# Fitting a nanobody to a DUF493 protein

The starting design is a nanobody that rests its CDR2 loop against a helix, and its CDR3 loop against strands and a nearby loop, of a DUF493 domain-containing protein from Sphingobacteriaceae. All structures and changes in binding described here are computed, and none has been checked by experiment.

Target: MSELNNNINIEDIQDGDNNKDFYTNFREKLIAVEKFPSLYKFKFIVKADLEKIAQVKQVFTHASTKYAEKESSGGKYKSITVETFVNNADEVIDYYKEVSKIESVIML

Starting design: QLQLVESGGGLVQAGGSMRLSCAASRNTNLPVAGWHRQAPGKQRELVAKIILGVTLNADSVKGRFTISRDNTKNTVYLQMNSLKVEDTAVYYCAAVDEDDLELYWGQGTQVTVSS

Structure prediction before any mutation:
């Protein structure tokens, strides 16, 4: 057990290095369970920081895009649900790849 | 509050196998769950995690370790095969609870691989 729990944050489990095998496997899952084209719901956890929230929103520019936000019980984080139109699995993956460039964002 | 309890650690010879378990205290969705480890004098590092329903393994354990989950038992597993002395560490379970969006860590379980 770490010495102090307050030294362990969501950022500590964030993996900023999304390798090729991950997205290949994710694409297979998407094709198997989703019917495209569709309205797809993304969910992210970010630090409750206006800049991080804005960075996530900037990735999603399609006119269909709708957002919902929820604070964590401790107030340090927010979940952001983004619903937007996508034509296929590759568009979903492209959105995840763009969001993954933002530090301390966890994909749910 | 969610509690994560690791078990299954201990002493094992190099080349051997071991399975770690991480039991969650209640029935909940854990959209992100994973294993980290910390060797003496080193920083904690990711070993494996489940994210977006897909597994991701650190390069150092690829092909040897497998993370899995049994939602009916609220338990996350780490199957460790072909263990090496450098795998010796305290292994920690971590998860995000969908209900409160908080990060939880277990107490850790010691894995010692002898040559």

Numbering is sequential along each chain and follows no antibody scheme. Binder Ile51, Leu52 and Val54 gather around target Phe22, while binder Pro31 touches the target's last residue, Leu108. In CDR3, Glu98 forms a salt bridge with target Lys43, and Leu101 lies against target Ile45. Replacements are always made in the binder, on the best version so far, called the working design.

## CDR2 and its surroundings

What do Ile51→Val, Leu52→Ala and Asn57→Tyr do together?

Prediction: The design is computed to be strongly unfavorable. It has no reliable pose. Originally, Ile51 and Leu52 both cover target Phe22 and Met107, while Asn57 has no steady partner. Trimming that hydrophobic cover may be costly, but the replacements cannot be judged separately.

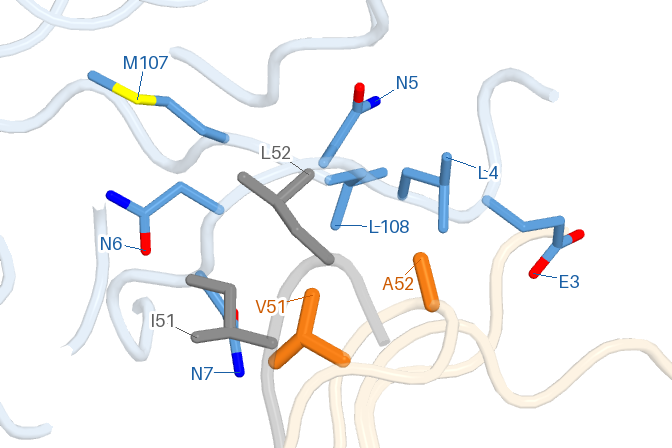
Leu52→Ala and Ile51→Val with target Leu4, Asn5, Met107 and Leu108, showing old side chains in gray, new ones in orange and target residues in blue. Only one of the repeated predictions is pictured each time, with dashes for its possible hydrogen bonds; some don't hold up in repeat predictions, and the text doesn't count them.

How do Pro31→Phe, Leu56→Tyr and Val96→Leu fare?

Prediction: This combination is also computed to be very unfavorable, and its placement is uncertain. Beforehand, Pro31 meets target Leu108, Leu56 grazes target Asp15 and Phe22, and Val96 grazes target Ile45. Every replacement adds bulk, so crowding is plausible.

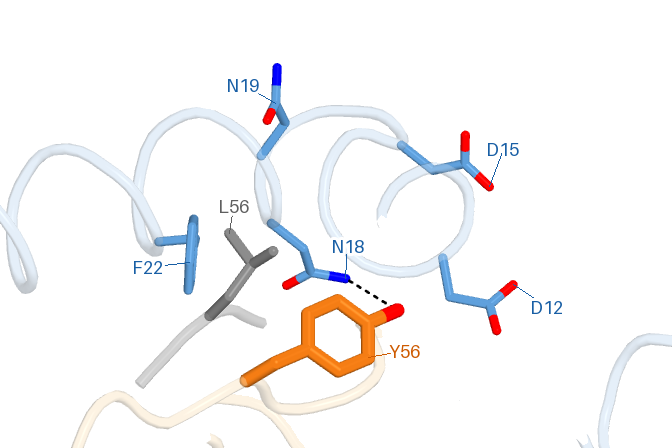
Leu56→Tyr with target Asp15, Asn18, Asn19 and Phe22.

What follows from Ile51→Arg?

Prediction: The replacement is computed to be strongly favorable, and it enters the working design. Arginine keeps isoleucine's contact with target Phe22, adds a salt bridge to Asp17, and hydrogen-bonds to Gln14, Asn18 and the Met107 backbone. The site seems to suit a long, partly hydrophobic side chain with a positive tip.

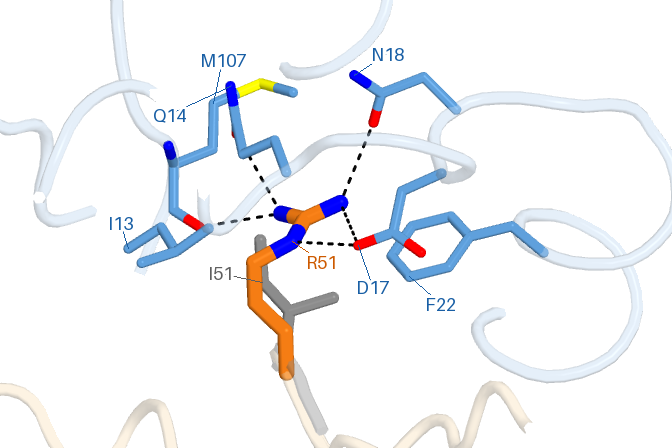
Ile51→Arg among target Gln14, Asp17, Asn18, Phe22 and Met107.

And Arg51→Gly?

Prediction: Glycine is computed to be highly unfavorable. No dependable pose emerges. With no side chain, glycine can supply neither arginine's salt bridge to target Asp17 nor its packing against Phe22, and it may also loosen the loop.

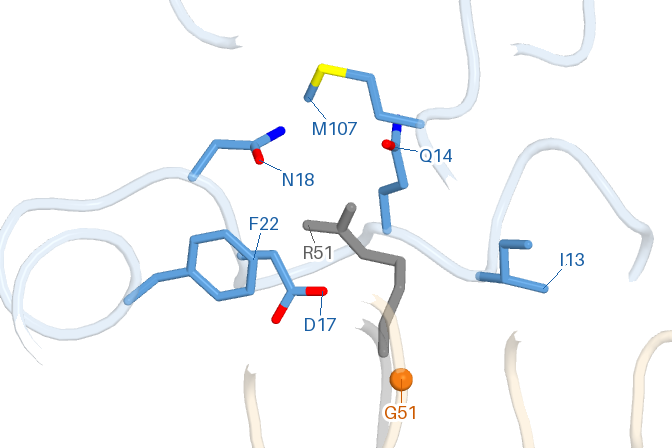
Arg51→Gly laid onto the earlier design's pose, with target Asp17, Phe22 and Met107.

## Between the strands and the helix

What is the effect of Leu101→Trp?

Prediction: It is computed to be unfavorable by a wide margin. Leucine nestles among target Ile45, Ser72 and Tyr77 through Ser79, whereas the tryptophan design cannot be placed with confidence. The double ring is probably too large for this patch.

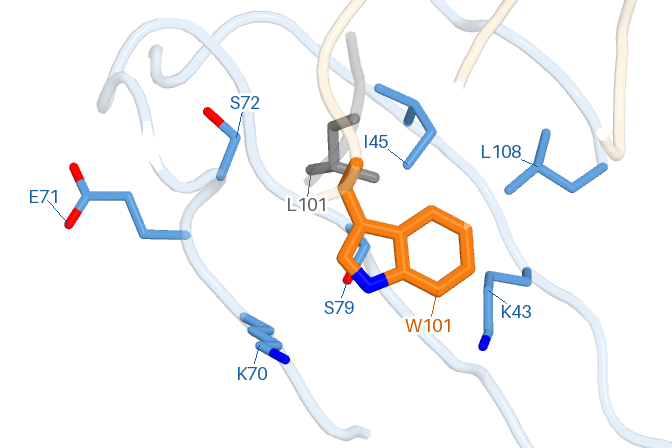
Leu101→Trp with target Ile45, Lys70, Ser72 and Ser79.

How does a design with Arg51→Val, Val54→Leu and Val96→Ile compare?

Prediction: It is computed to be unfavorable. The pose shifts, and Val51 keeps target Phe22 but lacks arginine's polar bonds, a likely cost. Leu54 touches the same helix residues as valine, while position 96 trades target Ile10 and Ile13 for Ile45 and Ile106. No single replacement can take the blame.

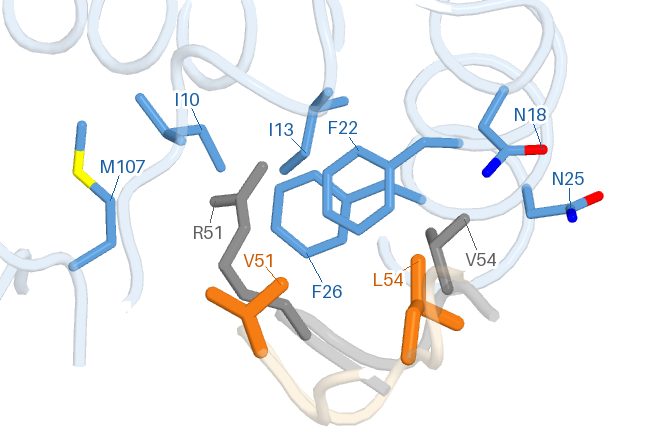
Arg51→Val and Val54→Leu with target Phe22, Asn25, Phe26 and Met107.

What about Val54→Leu alone?

Prediction: On its own, it is computed to be strongly unfavorable. Valine fits against target Phe22, Asn25 and Phe26, but the leucine design finds no convincing pose. Space may be tight, although leucine does fit in the preceding design, perhaps because of that design's shifted pose.

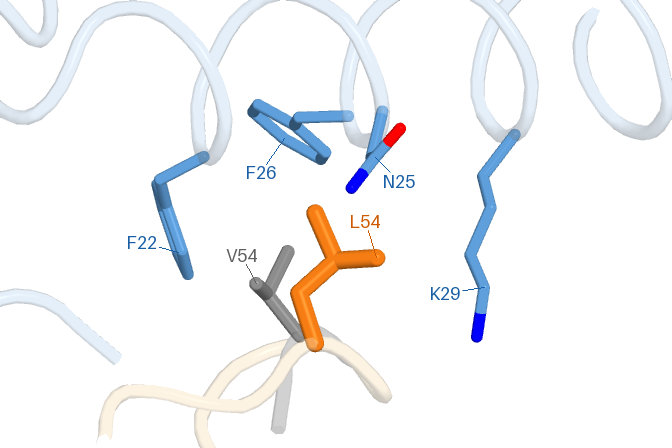
Val54→Leu beside target Phe22, Asn25, Phe26 and Lys29.

## CDR3 on the strands

What comes of Ala33→Val, Leu101→Val and Leu103→Ile?

Prediction: Together they are computed to be favorable, and all join Arg51 in the working design. Val101 retains leucine's partners and adds target Lys70. Position 103 moves from target Ile8, Asn9 and Ile10 to Ile13, Tyr77 and Ile106, a fitting hydrophobic setting. Position 33 has no steady contact before or after. Elsewhere, binder His36 and Arg44 engage target Asp12.

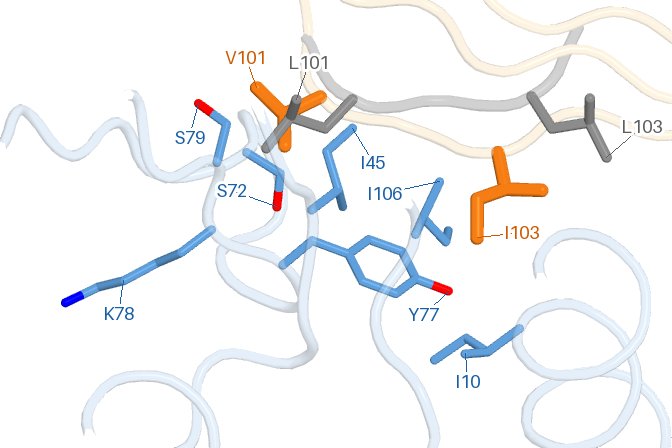
Leu101→Val and Leu103→Ile with target Ile10, Ile45, Tyr77 and Ile106.

What does the reversal Val101→Leu show?

Prediction: Restoring leucine is computed to be unfavorable. Contact with target Lys70 disappears, as do the binder framework's contacts with target Asp12 and Asp15. This isolates a benefit of valine, whose shorter side chain may let the whole nanobody settle better.

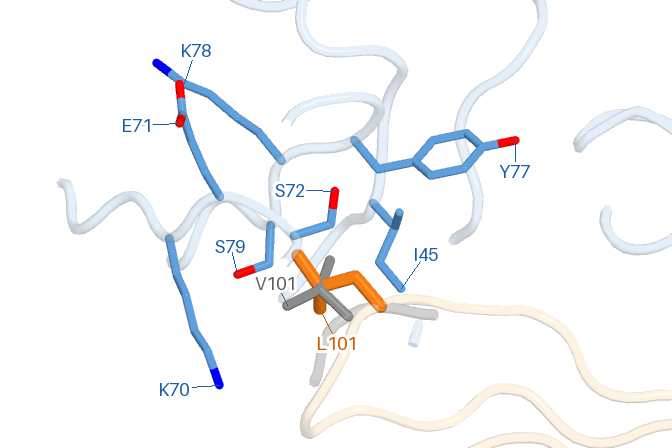
Val101→Leu against target Ile45, Lys70, Tyr77 and Ser79.

And if Val32→Ala and Leu52→Arg accompany Val101→Leu?

Prediction: The set is computed to be very unfavorable, with no trustworthy pose. In the working design, Val32 touches target Leu108, Leu52 sits among target Phe22, Phe26 and Tyr96, and Val101 lies on the strands. Reduced packing and a charge among those rings could compound leucine's penalty.

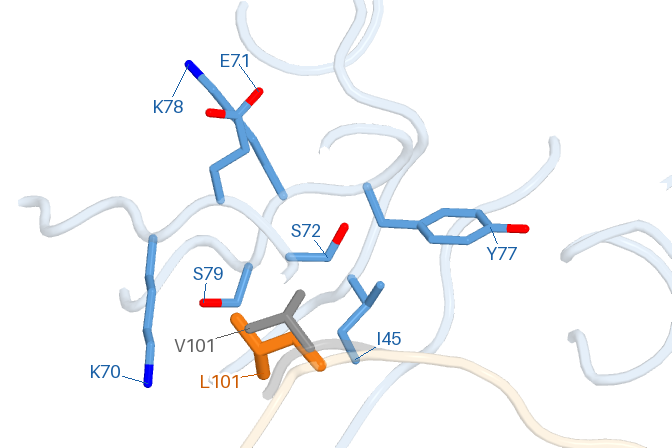
Val101→Leu with target Ile45, Lys70, Ser72 and Tyr77.

## CDR1 and the target's C-terminus

How does Pro31→Met turn out?

Prediction: Methionine is computed to be unfavorable. It touches target Leu108 as proline does, but binder Glu98 loses that residue and binder Arg51 loses a hydrogen bond to target Tyr23. Proline's rigidity may help hold the surrounding loops in position.

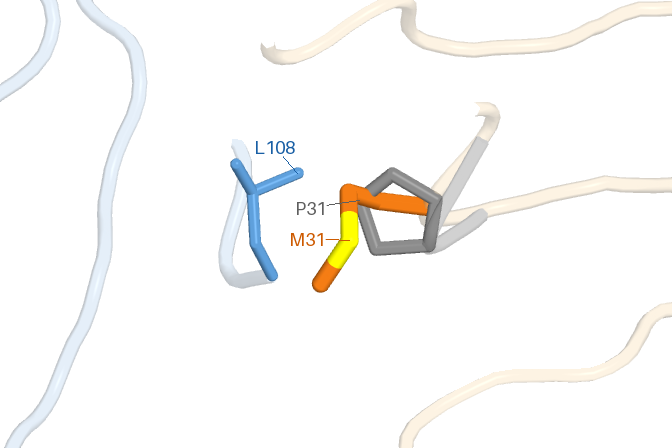
Pro31→Met next to target Leu108.

What happens with Val32→Arg?

Prediction: The change is computed to be unfavorable. Arginine exchanges valine's contact with target Leu108 for Ile106 and hydrogen bonds to the Ile13 and Met107 backbones. However, binder His36 and Arg44 release target Asp12, and binder Lys49 loses its bond to target Ile13. The new bonds apparently fail to repay these losses.

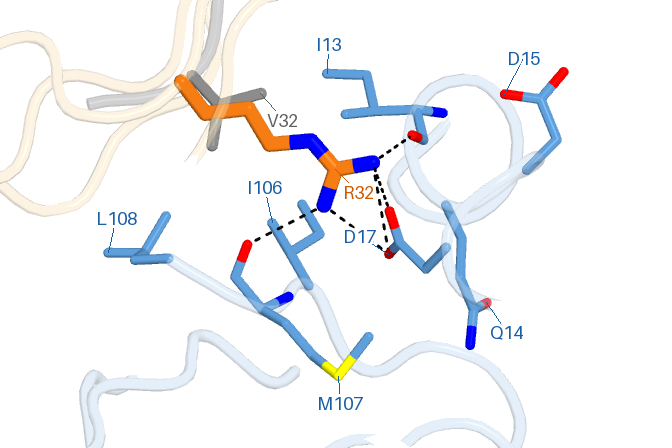
Val32→Arg with target Ile13, Ile106, Met107 and Leu108.

## The helix face and neighboring sites

What do Pro31→Phe, Val54→Phe and Glu102→Ser give?

Prediction: The result is computed to be strongly unfavorable. Phe31 still meets target Leu108, but Phe54 leaves target Phe22 and Asn25 to lie against Phe26 and Lys29. Ser102 lacks glutamate's contact with target Tyr77. With losses so scattered, the cause is unresolved.

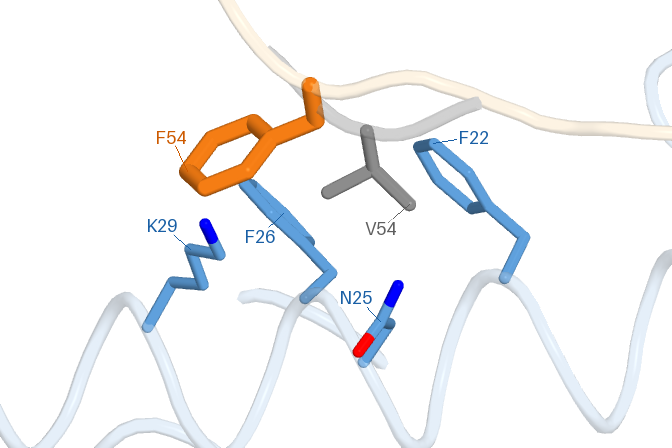
Val54→Phe with target Phe22, Asn25, Phe26 and Lys29.

Where does Gly53→Tyr lead?

Prediction: Tyrosine is computed to be unfavorable. Glycine's backbone hydrogen-bonds to target Lys29, which tyrosine only brushes. Glycine can adopt backbone angles that strain other residues, and this bond may depend on that freedom.

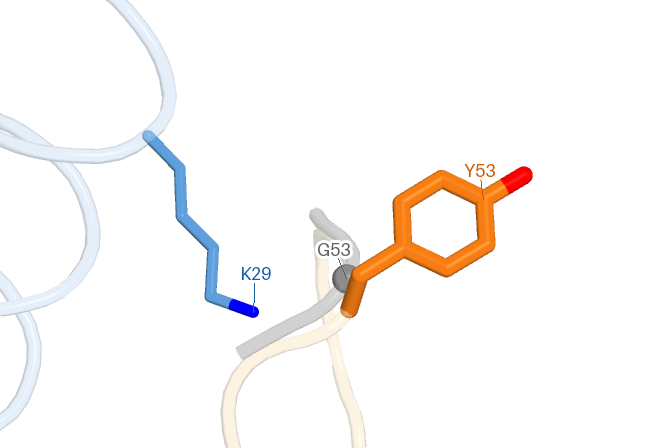
Gly53→Tyr near target Lys29.

How do Leu52→Asn, Glu98→Asp and Val101→Phe work out?

Prediction: Jointly they are computed to be highly unfavorable. Asn52 gives up leucine's aromatic neighbors for hydrogen bonds with target Lys29 and Leu108. Asp98 preserves the salt bridge to target Lys43 without glutamate's packing, and Phe101 loses target Tyr77 and Lys78. Poorer packing at several sites is a reasonable reading.

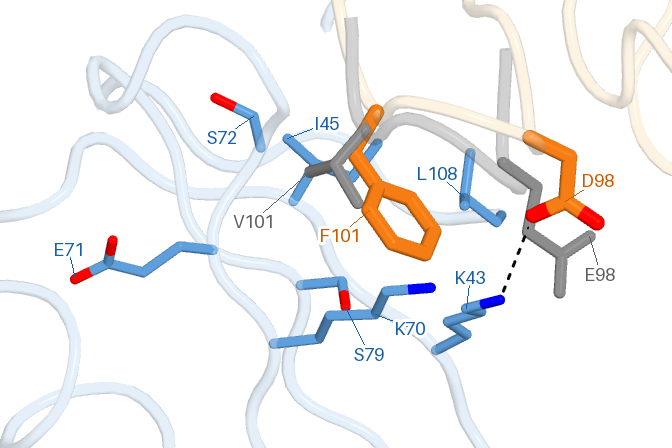
Val101→Phe and Glu98→Asp with target Lys43, Ile45, Lys70 and Leu108.

What does Val54→Phe do by itself?

Prediction: It is computed to be unfavorable. The ring keeps valine's helix partners and also reaches target Lys29, yet the framework loses its hold on target Asp12 and Asp15. Extra bulk here may disturb how the rest of the binder sits.

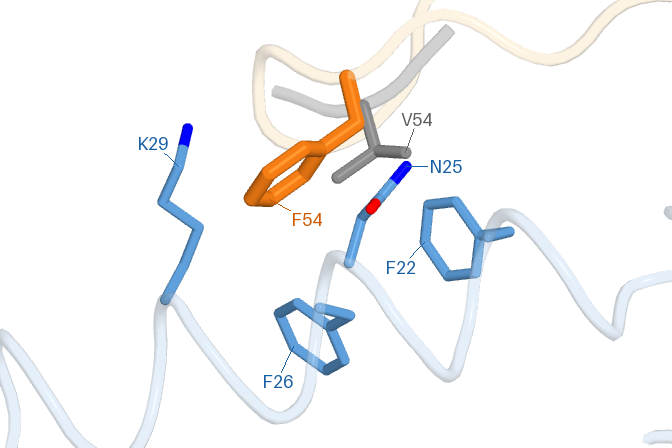
Val54→Phe alongside target Phe22, Asn25, Phe26 and Lys29.

What about Gly53→Pro, Thr55→Gln and Asp100→Pro?

Prediction: This design is computed to be very unfavorable, and its pose is unresolved. Previously, Gly53 bonds to target Lys29, Thr55 skims target Phe22, and Asp100 skims target Ser72 and Ser73. Proline restricts the backbone and removes its amide hydrogen, which could distort either loop.

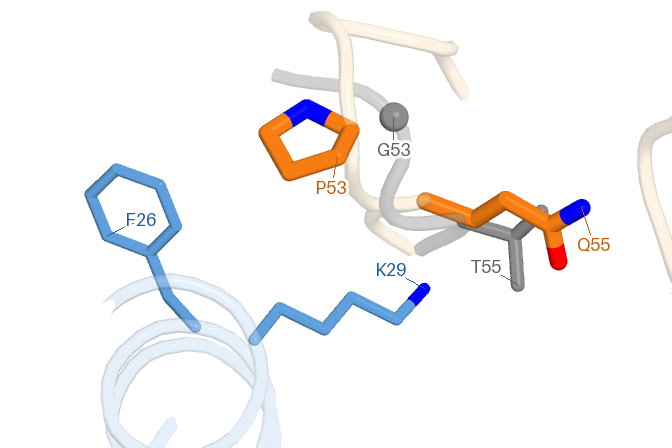
Gly53→Pro and Thr55→Gln with target Phe26 and Lys29.

## Around target Lys43 and Leu108

What results from Pro31→Arg, Leu52→Ile and Glu98→Phe?

Prediction: The combination is computed to be strongly unfavorable. Arg31 keeps target Leu108 and bonds to its backbone, but brings a positive charge near target Lys43 just as Phe98 removes the salt bridge there. Ile52 also loses target Tyr96. Both repulsion and lost packing may contribute.

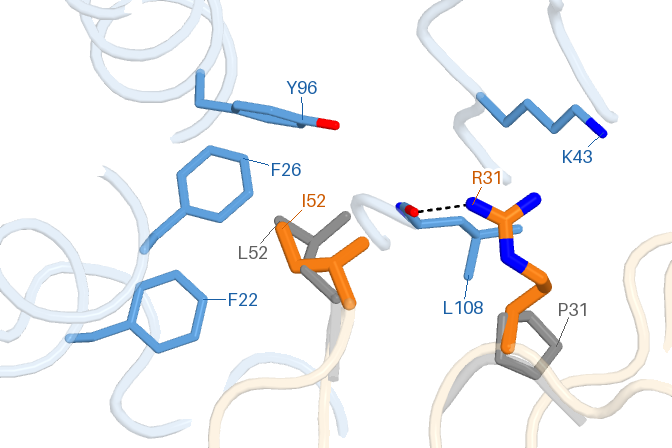
Leu52→Ile and Pro31→Arg with target Phe22, Phe26, Lys43, Tyr96 and Leu108.

How does Pro31→Phe fare alone?

Prediction: Phenylalanine is computed to be unfavorable to a large degree. Contact with target Leu108 survives, but the pose shifts and framework contacts with target Asp12 and Asp15 vanish. As with methionine, a larger residue without proline's rigidity seems to upset the wider fit.

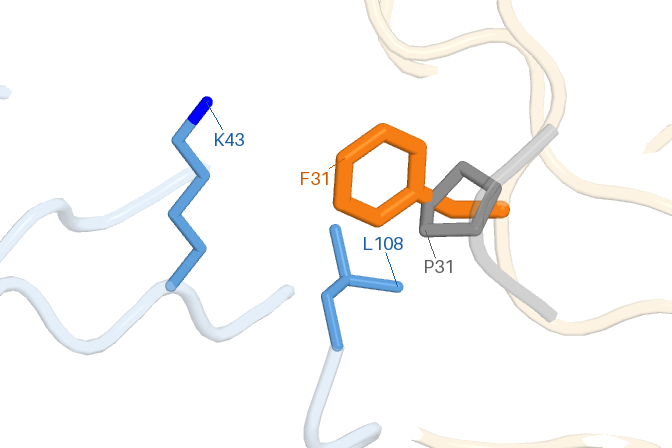
Pro31→Phe beside target Lys43 and Leu108.

## The whole interface

The best design carries Ala33→Val, Ile51→Arg, Leu101→Val and Leu103→Ile. Its interface is confidently modelled, and it is computed to be far more favorable than the start.

Final design: QLQLVESGGGLVQAGGSMRLSCAASRNTNLPVVGWHRQAPGKQRELVAKIRLGVTLNADSVKGRFTISRDNTKNTVYLQMNSLKVEDTAVYYCAAVDEDDVEIYWGQGTQVTVSS

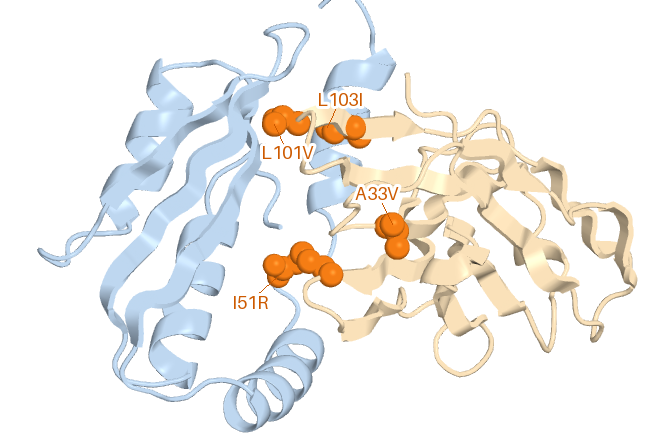
The final complex, with the target in pale blue, the binder in pale orange and side chains that differ from the start as orange spheres.

What does this target want from a binder?

In CDR2, the predictions favor arginine at 51, pairing with target Asp17 while packing against Phe22. They also favor leucine at 52 among the target's aromatic rings, glycine at 53 and a compact valine at 54.

In CDR3, they favor valine at 101 on the strands. Glutamate at 98 opposite target Lys43 and isoleucine at 103 look suitable too, although, like Leu52 and Val33, they are varied only in combinations. In CDR1, Pro31 and Val32 are preferred against target Leu108.

The predictions argue against extra bulk at binder positions 31, 53, 54 and 101, arginine at 32, and probably positive charge near target Lys43. Several unfavorable designs keep their local contacts while losing the framework's contacts with target Asp12 and Asp15, so the favored side chain is one that fits its own site and leaves the rest of the interface in place.